The starting design was a 68-residue minibinder that lay against bacterial adenylyl-sulfate kinase with two helices and the loop between them. All structures and outcomes were computed rather than measured, with each effect resting on a prediction of the interface.

Target sequence: MLDNMNKHQGFTVFITGLSGSGKSTLANNLALGLSGNRNRKVTLLDGDIVRKHLSQELGFSKEHRNVNVERVGFVASEITKHGGIAICALIAPYASSRNNNREHISRYGGYVEVYNATPIDVCENRDSKGLYAKARQGIIERFTGVNDPYEQPESPEIVIDTTHLSPDDAVHEVLTYLKQEGYID

Starting binder sequence: MFNIDPDNISKEEALKVLEEFDKFFEEWKKGEDVPLIPPDKKNPEEARELAEKLLKILFYLADLFGNQ

Structure prediction before any mutation:
Amino acid sequence: MLDNMNKHQGFTVFITGLSGSGKSTLANNLALGLSGNRNRKVTLLDGDIVRKHLSQELGFSKEHRNVNVERVGFVASEITKHGGIAICALIAPYASSRNNNREHISRYGGYVEVYNATPIDVCENRDSKGLYAKARQGIIERFTGVNDPYEQPESPEIVIDTTHLSPDDAVHEVLTYLKQEGYID
Amino acid sequence: MFNIDPDNISKEEALKVLEEFDKFFEEWKKGEDVPLIPPDKKNPEEARELAEKLLKILFYLADLFGNQ
């Protein structure tokens, strides 16, 4: 009874996965689906803006990548704490920063980890921006999945593989989960 | 706190905002309940607006460092 406010509780959808796994497409489509039909205020935190300069730099250290993931997590936690929806789309390659974000955000509201598990060979074959080719040639250093590690999530709430799953079907799976868990109507 | 227009912010102002942000961020990492959003601005729209300003500043700084 006193928990009726839980139906309006803030939550974070944290989408992690390799470059080319479909994170930004899923995040943008999810934001549209949540904003337009459900009158919820959504903030999109897409790491692709930060990463657009990766090819102009030698790459980010593990420490720099973790700090950036955790800074986004802090902002997402504040959105969540105040009843908003945060959608984060980041490679976020290390389990420690993802687990830290899960722990902190869960204190204030919902935390839904979406693992875009599209296999690297599929991501690399798609390579629409040529980033994997540049990484294989040594032009890009510290590229996650090629010359830096990606630590797979152990217990994501949702696993998405875009090899054969359309963008619309991927959004549907996430929205279905959010409805089943009571985050949205 | 962050009463800055991210669309008209200098590099120096943005670095000061990041410095202030990072003070809260370091306490948050320790597990402290850090009120980044002022206590008297608790509705989701105000929280979203502040978050968007902060994100614009963080991305602006990332863009500047990426061009160095």
């Amino acid at each position: 009874m006193l928990d009726n406010m839980n139906k309006h509780q803030g939550f974070t959808v944290f989408i992690t996965g390799l470059s080319g796994s479909g994170k930004s497409t899923l995040a943008n489509n999810l934001a549209l689906g949540l904003s337009g039909n459900r009158n919820r205020k959504v903030t999109l935190l897409d790491g692709d803006i930060v990463r657009k300069h990766l090819s102009q730099e030698l790459g980010f250290s593990k420490e720099h990548r973790n700090v950036n993931v955790e800074r986004v997590g802090f902002v997402a936690s504040e959105i969540t704490k105040h009843g908003g929806i945060a959608i984060c789309a980041l490679i976020a390659p290390y389990a420690s920063s993802r687990n830290n974000n899960r722990e902190h955000i869960s204190r204030y509201g919902g935390y839904v980890e979406v693992y875009n598990a599209t296999p690297i060979d599929v991501c690399e074959n798609r390579d629409s921006k040529g980033l994997y080719a540049k990484a294989r040639q040594g032009i890009i250093e510290r590229f996650t999945g090629v010359n830096d590690p990606y630590e797979q999530p152990e217990s994501p709430e949702i696993v998405i593989d875009t090899t054969h799953l359309s963008p619309d079907d991927a959004v549907h799976e996430v929205l279905t989960y959010l409805k089943q868990e009571g985050y949205i109507d | 706190m962050f009463n800055i227009d991210p669309d008209n912010i200098s590099k120096e102002e943005a670095l000061k905002v990041l410095e202030e942000f990072d003070k809260f961020f370091e306490e948050w990492k320790k597990g402290e309940d850090v009120p980044l959003i002022p206590p008297d601005k608790k509705n989701p729209e105000e929280a979203r607006e502040l978050a968007e300003k902060l994100l614009k500043i963080l991305f602006y700084l990332a863009d500047l460092f990426g061009n160095q």

The binder's first helix set F21, F24, F25 and W28 against the target helix bearing R71 and F74. Its loop ran past target E78, K81 and H82, and its second helix covered target L45, V50, V75 and I79. Each round altered the best design so far, and substitutions always refer to the binder.

In round 1, the variant with P35→V and F59→M was predicted to bind worse than the starting design. P35, in the loop, had grazed target E78 and K81, while F59, in the second helix, had rested on target V50. The variant could not be placed with confidence, leaving the effect of either substitution unclear.

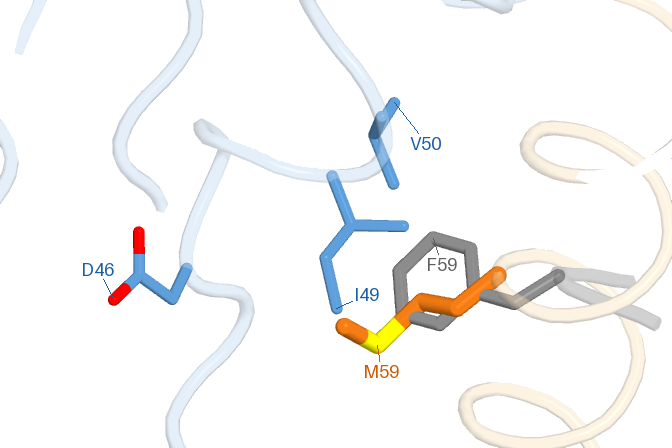
F59→M near target D46, I49 and V50, with the old side chain gray, the new one orange and target residues blue. Only one of the repeated predictions is pictured each time, with dashes for its possible hydrogen bonds; the text goes by what most predictions agree on, which may be fewer bonds.

Following F25→H and W28→I in round 2, the binder was predicted to bind far more weakly. In the first helix, F25 had lain against target E70, R71 and F74, and W28 against target G73, F74 and H104. No reliable pose emerged. A more polar ring and a smaller aliphatic side chain probably covered this patch poorly, although their effects could not be separated.

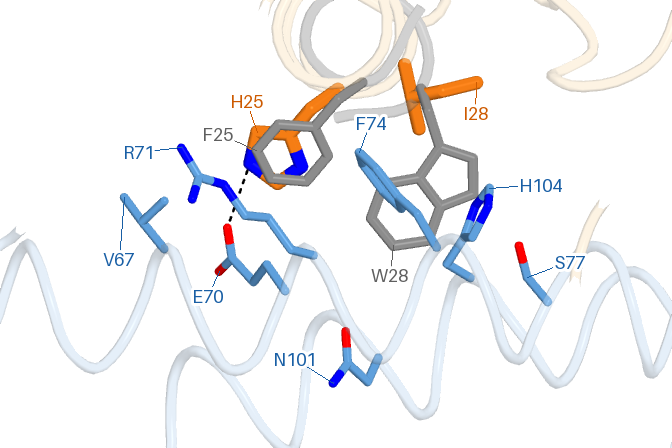
F25→H and W28→I among target E70, R71, F74 and H104.

By the model's reckoning, the D33→N and L36→F variant of round 3 was a much weaker binder. In the loop, D33 had formed a salt bridge with target K81 and a hydrogen bond to target Y108. L36 had nestled against target F74 and E78, its backbone hydrogen-bonded to the latter. Lost charge or added bulk could have been responsible, but the new pose was too uncertain to tell.

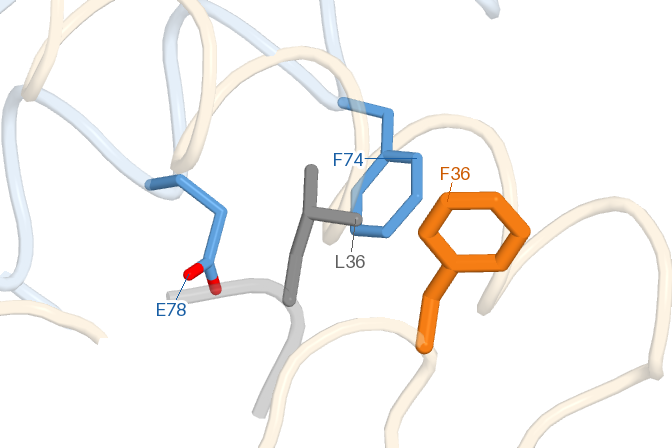
L36→F beside target F74 and E78, overlaid on the earlier design's pose.

In round 4, predicted binding with K29→R and P35→S improved, and both were carried forward. K29, in the first helix, had only brushed target E70 and H104, whereas the longer arginine formed a salt bridge with E70. S35 touched target E78 and K81 as lightly as proline had. The salt bridge was a plausible explanation, though neither substitution was tested alone.

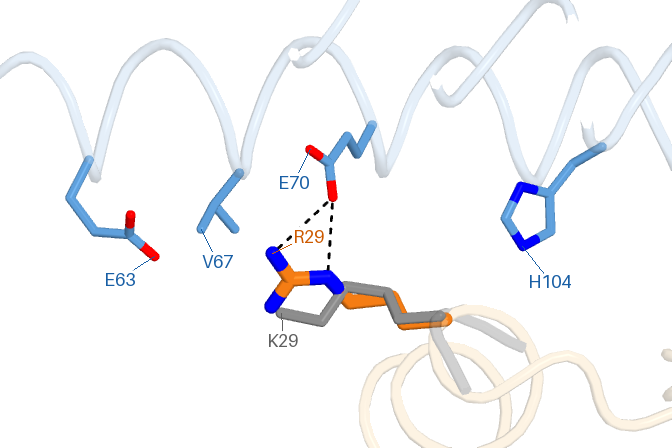
K29→R near target E70 and H104.

Round 5 introduced P44→K and F59→L in the second helix, and predicted binding deteriorated relative to the best design so far. P44 had sat against target H82 and G83, but lysine hardly reached H82. Leucine only skimmed target I49 and V50, where F59 had packed, and binder E45 lost its salt bridge to target K41. Looser packing at either site may have contributed.

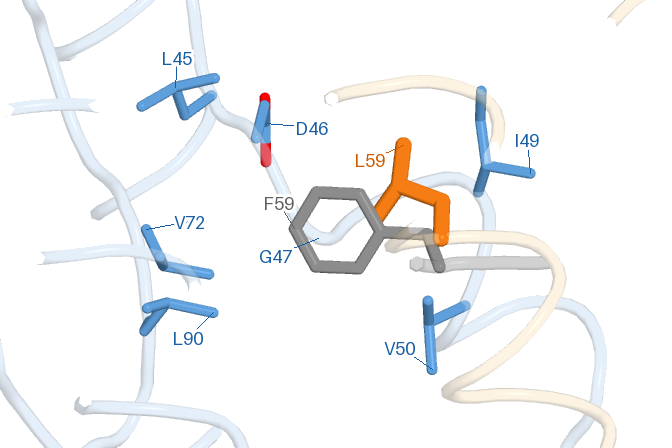
F59→L near target L45, I49 and V50.

Predicted affinity after F24→K, in round 6, stood about level with that of the best design so far. Like phenylalanine, lysine lay against target F74, presumably through its hydrocarbon stem. This first-helix position appeared not to need a ring, but the substitution was not kept.

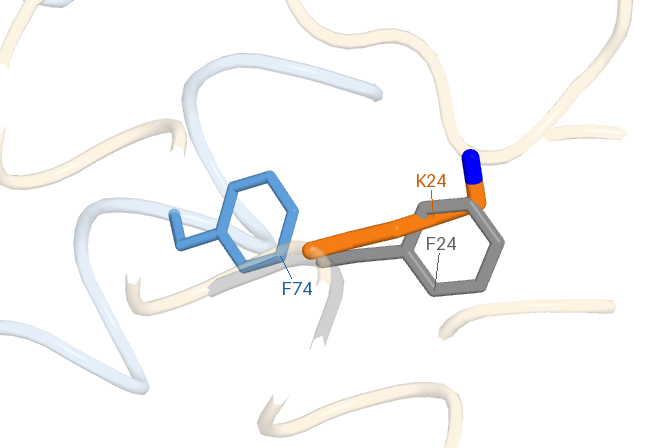
F24→K beside target F74.

According to the prediction, the K42→L and L55→A variant of round 7 bound much like the best design so far. The loop contact between K42 and target H82 disappeared. In the second helix, L55 had packed against target L45, whereas alanine only grazed L45 and V75, and binder F59 lost touch with target I49. These losses seemed tolerable together, and neither substitution was retained.

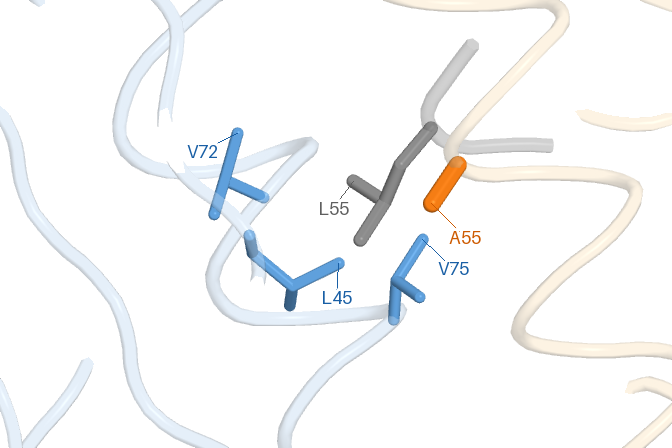
L55→A facing target L45, V72 and V75.

Following L18→V and L36→R in round 8, modelled binding was far weaker, with no dependable pose. L18, in the first helix, had scarcely contacted target R71, whereas L36 had held the loop against target F74 and E78. Arginine might have paired with the glutamate, but its charged tip may have suited the aromatic neighbour poorly. A contribution from V18 could not be excluded.

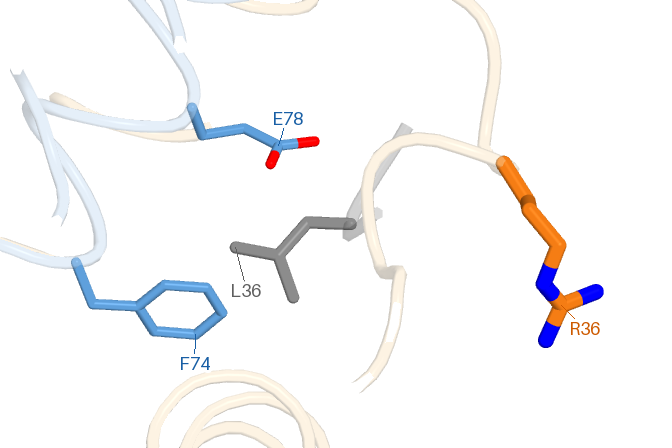
L36→R beside target F74 and E78, overlaid on the earlier design's pose.

In round 9, the model judged the A62→G variant a stronger binder, and it became the best design so far. A62, late in the second helix, no longer had a consistent target contact at this stage. Glycine lightly touched target H53 and L54, and binder P44 gained contact with target K41. Removing the methyl group may have allowed a closer approach, though such faint contacts explained little.

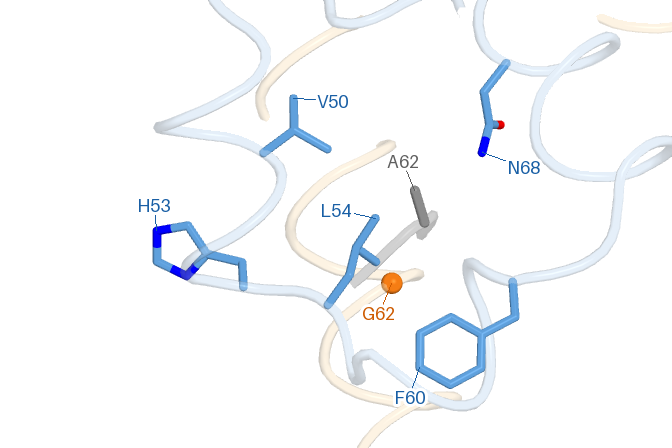
A62→G near target V50, H53 and L54.

In round 10, computed binding with D22→F worsened. D22, in the first helix, had formed a salt bridge with target R71, and phenylalanine merely leaned on that arginine. Binder L58 gained contact with target L54, but in this pose the new packing apparently did not repay the lost charge pair.

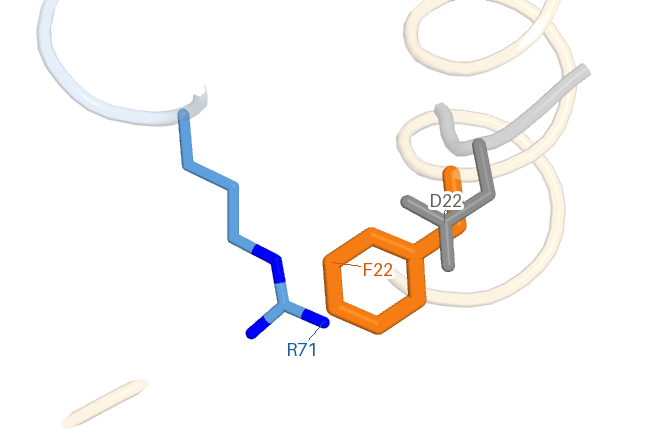
D22→F beside target R71.

Round 11 tested R29→E, and predicted binding declined. The salt bridge to target E70 gave way to a close approach of like charges. Repulsion was the likely cause, supporting a preference for positive charge here, and R29 stayed.

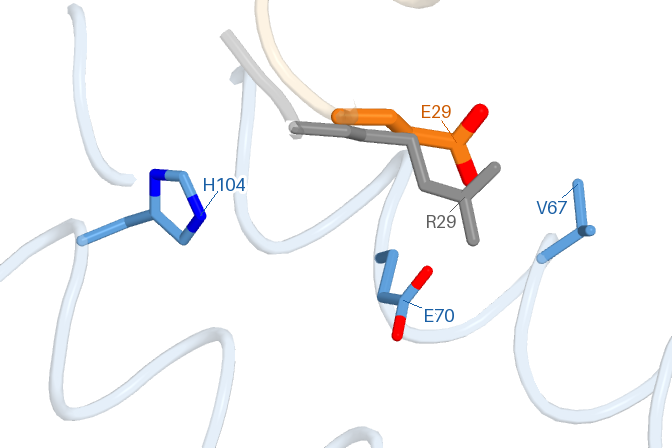
R29→E near target V67, E70 and H104.

Expected affinity after L55→V, in round 12, fell below that of the best design so far. Valine still packed against target L45 and added target V75. Elsewhere, however, binder N43 lost a backbone hydrogen bond to target H82, binder P44 and A47 lost contact with target K41 and I79 respectively, and binder R48 came near the like-charged K41. Valine, branched close to the backbone and less suited to helices than leucine or alanine, may have unsettled the second helix.

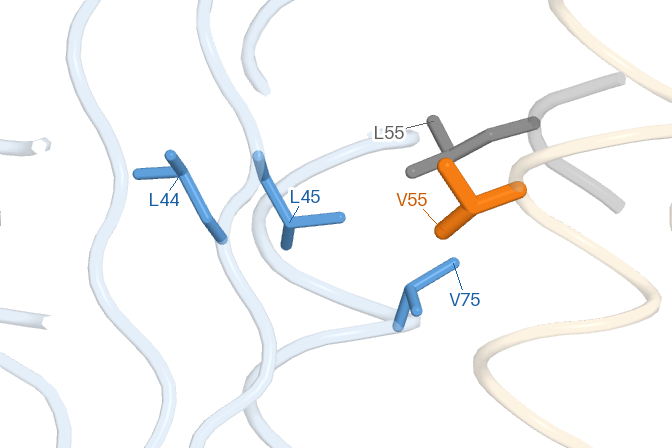
L55→V facing target L44, L45 and V75.

In round 13, the variant combining D22→F and L55→A was predicted to bind better, and both were carried forward. The pose shifted. F22 again gave up the salt bridge, but now lay against target L54 as well as R71, and binder F21 also reached L54. A55 traded leucine's packing on target L45 for light contact with target T43, L45, V75 and I79. Binder W28 and S35 gained hydrogen bonds to target H104 and E78 respectively, while S35 lost one to target K81 and binder V34 and K42 lost packing contacts.

D22→F alone had lowered predicted binding, and L55→A had been neutral alongside K42→L in an earlier design. The small alanine may have let the binder settle into a position where the new ring became useful.

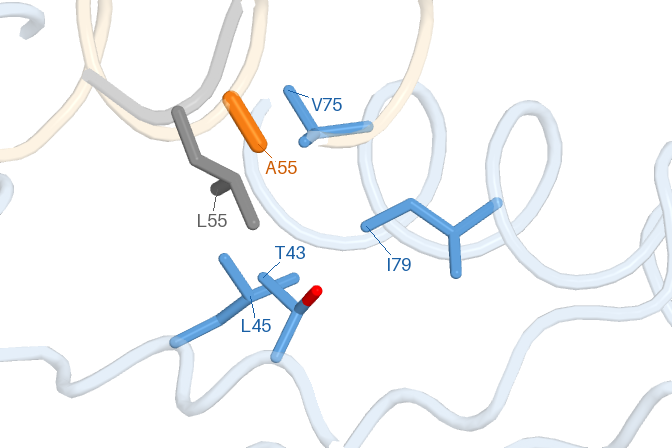
L55→A among target T43, L45, V75 and I79, with the old binder overlaid on the new pose.

Following L36→Q and R48→K in round 14, the binder was expected to bind far more weakly and could not be positioned reliably. L36 had still rested on target F74 and E78, and R48, in the second helix, on target H82 and G84. Every replacement of L36 had now accompanied a large predicted loss, suggesting that leucine's shape and nonpolar character mattered, although each had come with a second substitution.

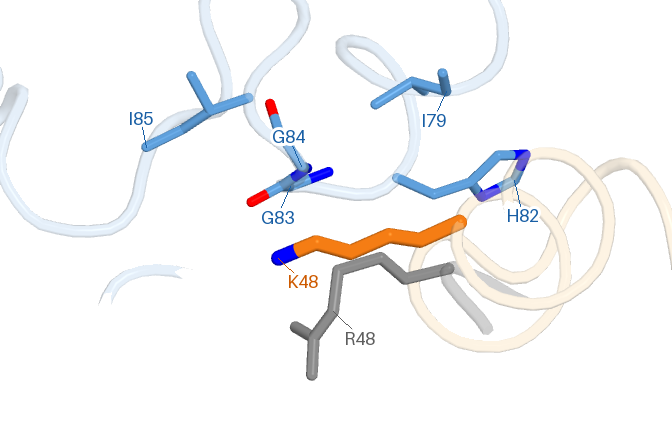
R48→K near target H82, G83 and G84, overlaid on the earlier design's pose.

By the model's estimate, the A51→I variant of round 15 was a weaker binder. Isoleucine met the same target residues as alanine, E78 and I79. Binder F59 gained contact with target L54, while binder W28 lost hydrogen bonds to target S77 and H104. The extra bulk may have propped the second helix away from the surface.

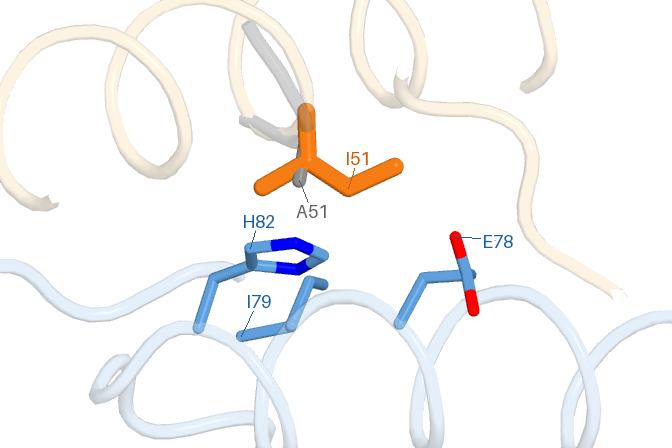
A51→I against target E78, I79 and H82.

In round 16, predicted binding with L61→R improved, and the substitution was kept. L61, late in the second helix, had made no lasting target contact, and arginine only brushed target H53. The W28 hydrogen bonds lost in the previous round were lost here too, so they were probably not decisive. The contacts did not explain the gain.

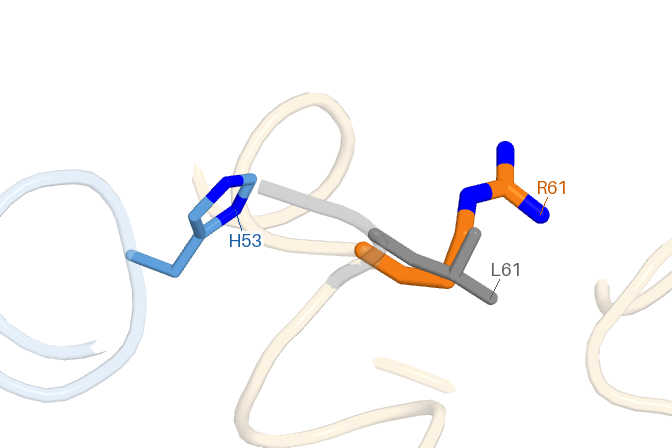
L61→R near target H53.

Round 17 paired F22→I with L58→I, and predicted binding deteriorated. I22 did not maintain the ring's contacts with target L54 and R71. In the second helix, I58 still touched target L54 but lacked the backbone hydrogen bond that L58 had made to it, and binder A51 lost contact with target E78. Either substitution could have loosened the hold around L54.

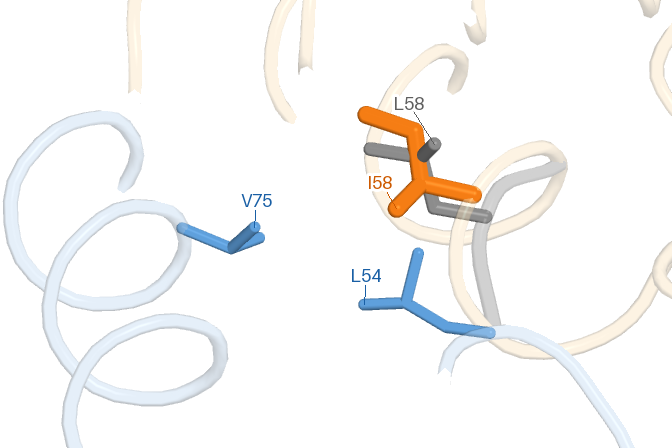
L58→I near target L54 and V75.

The best design overall was that of round 16, carrying D22→F, K29→R, P35→S, L55→A, L61→R and A62→G. It had a confidently modelled interface and was predicted to bind far better than the starting design.

Final binder sequence: MFNIDPDNISKEEALKVLEEFFKFFEEWRKGEDVSLIPPDKKNPEEARELAEKLAKILFYRGDLFGNQ

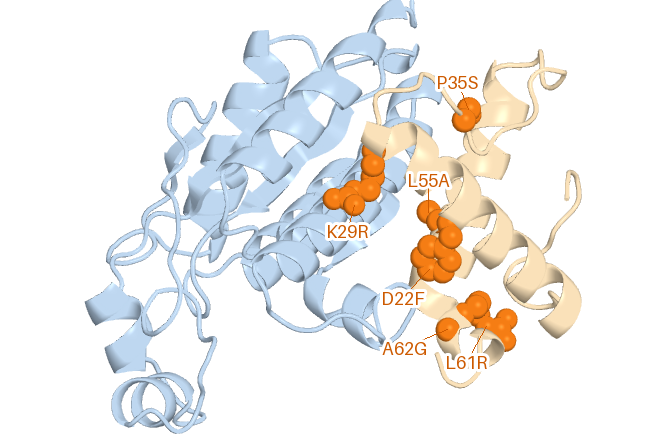
The final complex, with the target pale blue, the binder pale orange and side chains that differ from the start as orange spheres.

Taken together, the predictions favored aromatic side chains at binder positions 21, 25 and 28 around target F74, with arginine at 29 opposite target E70; position 24 also tolerated lysine. In the loop, they favored keeping L36 against target F74 and E78, with polar D33 and S35 hydrogen-bonding to target Y108 and E78 respectively. In the second helix, they favored small residues at 51 and 62, arginine at 61, L58 against target L54, and F59 on the nonpolar patch of target L45, V50, V72 and V75. Phenylalanine at 22 was favored only together with alanine at 55. The predictions argued against negative charge at 29 and β-branched side chains at 51 or 55 and, on the less direct evidence of paired substitutions, against replacing F25, W28, L36 or F59.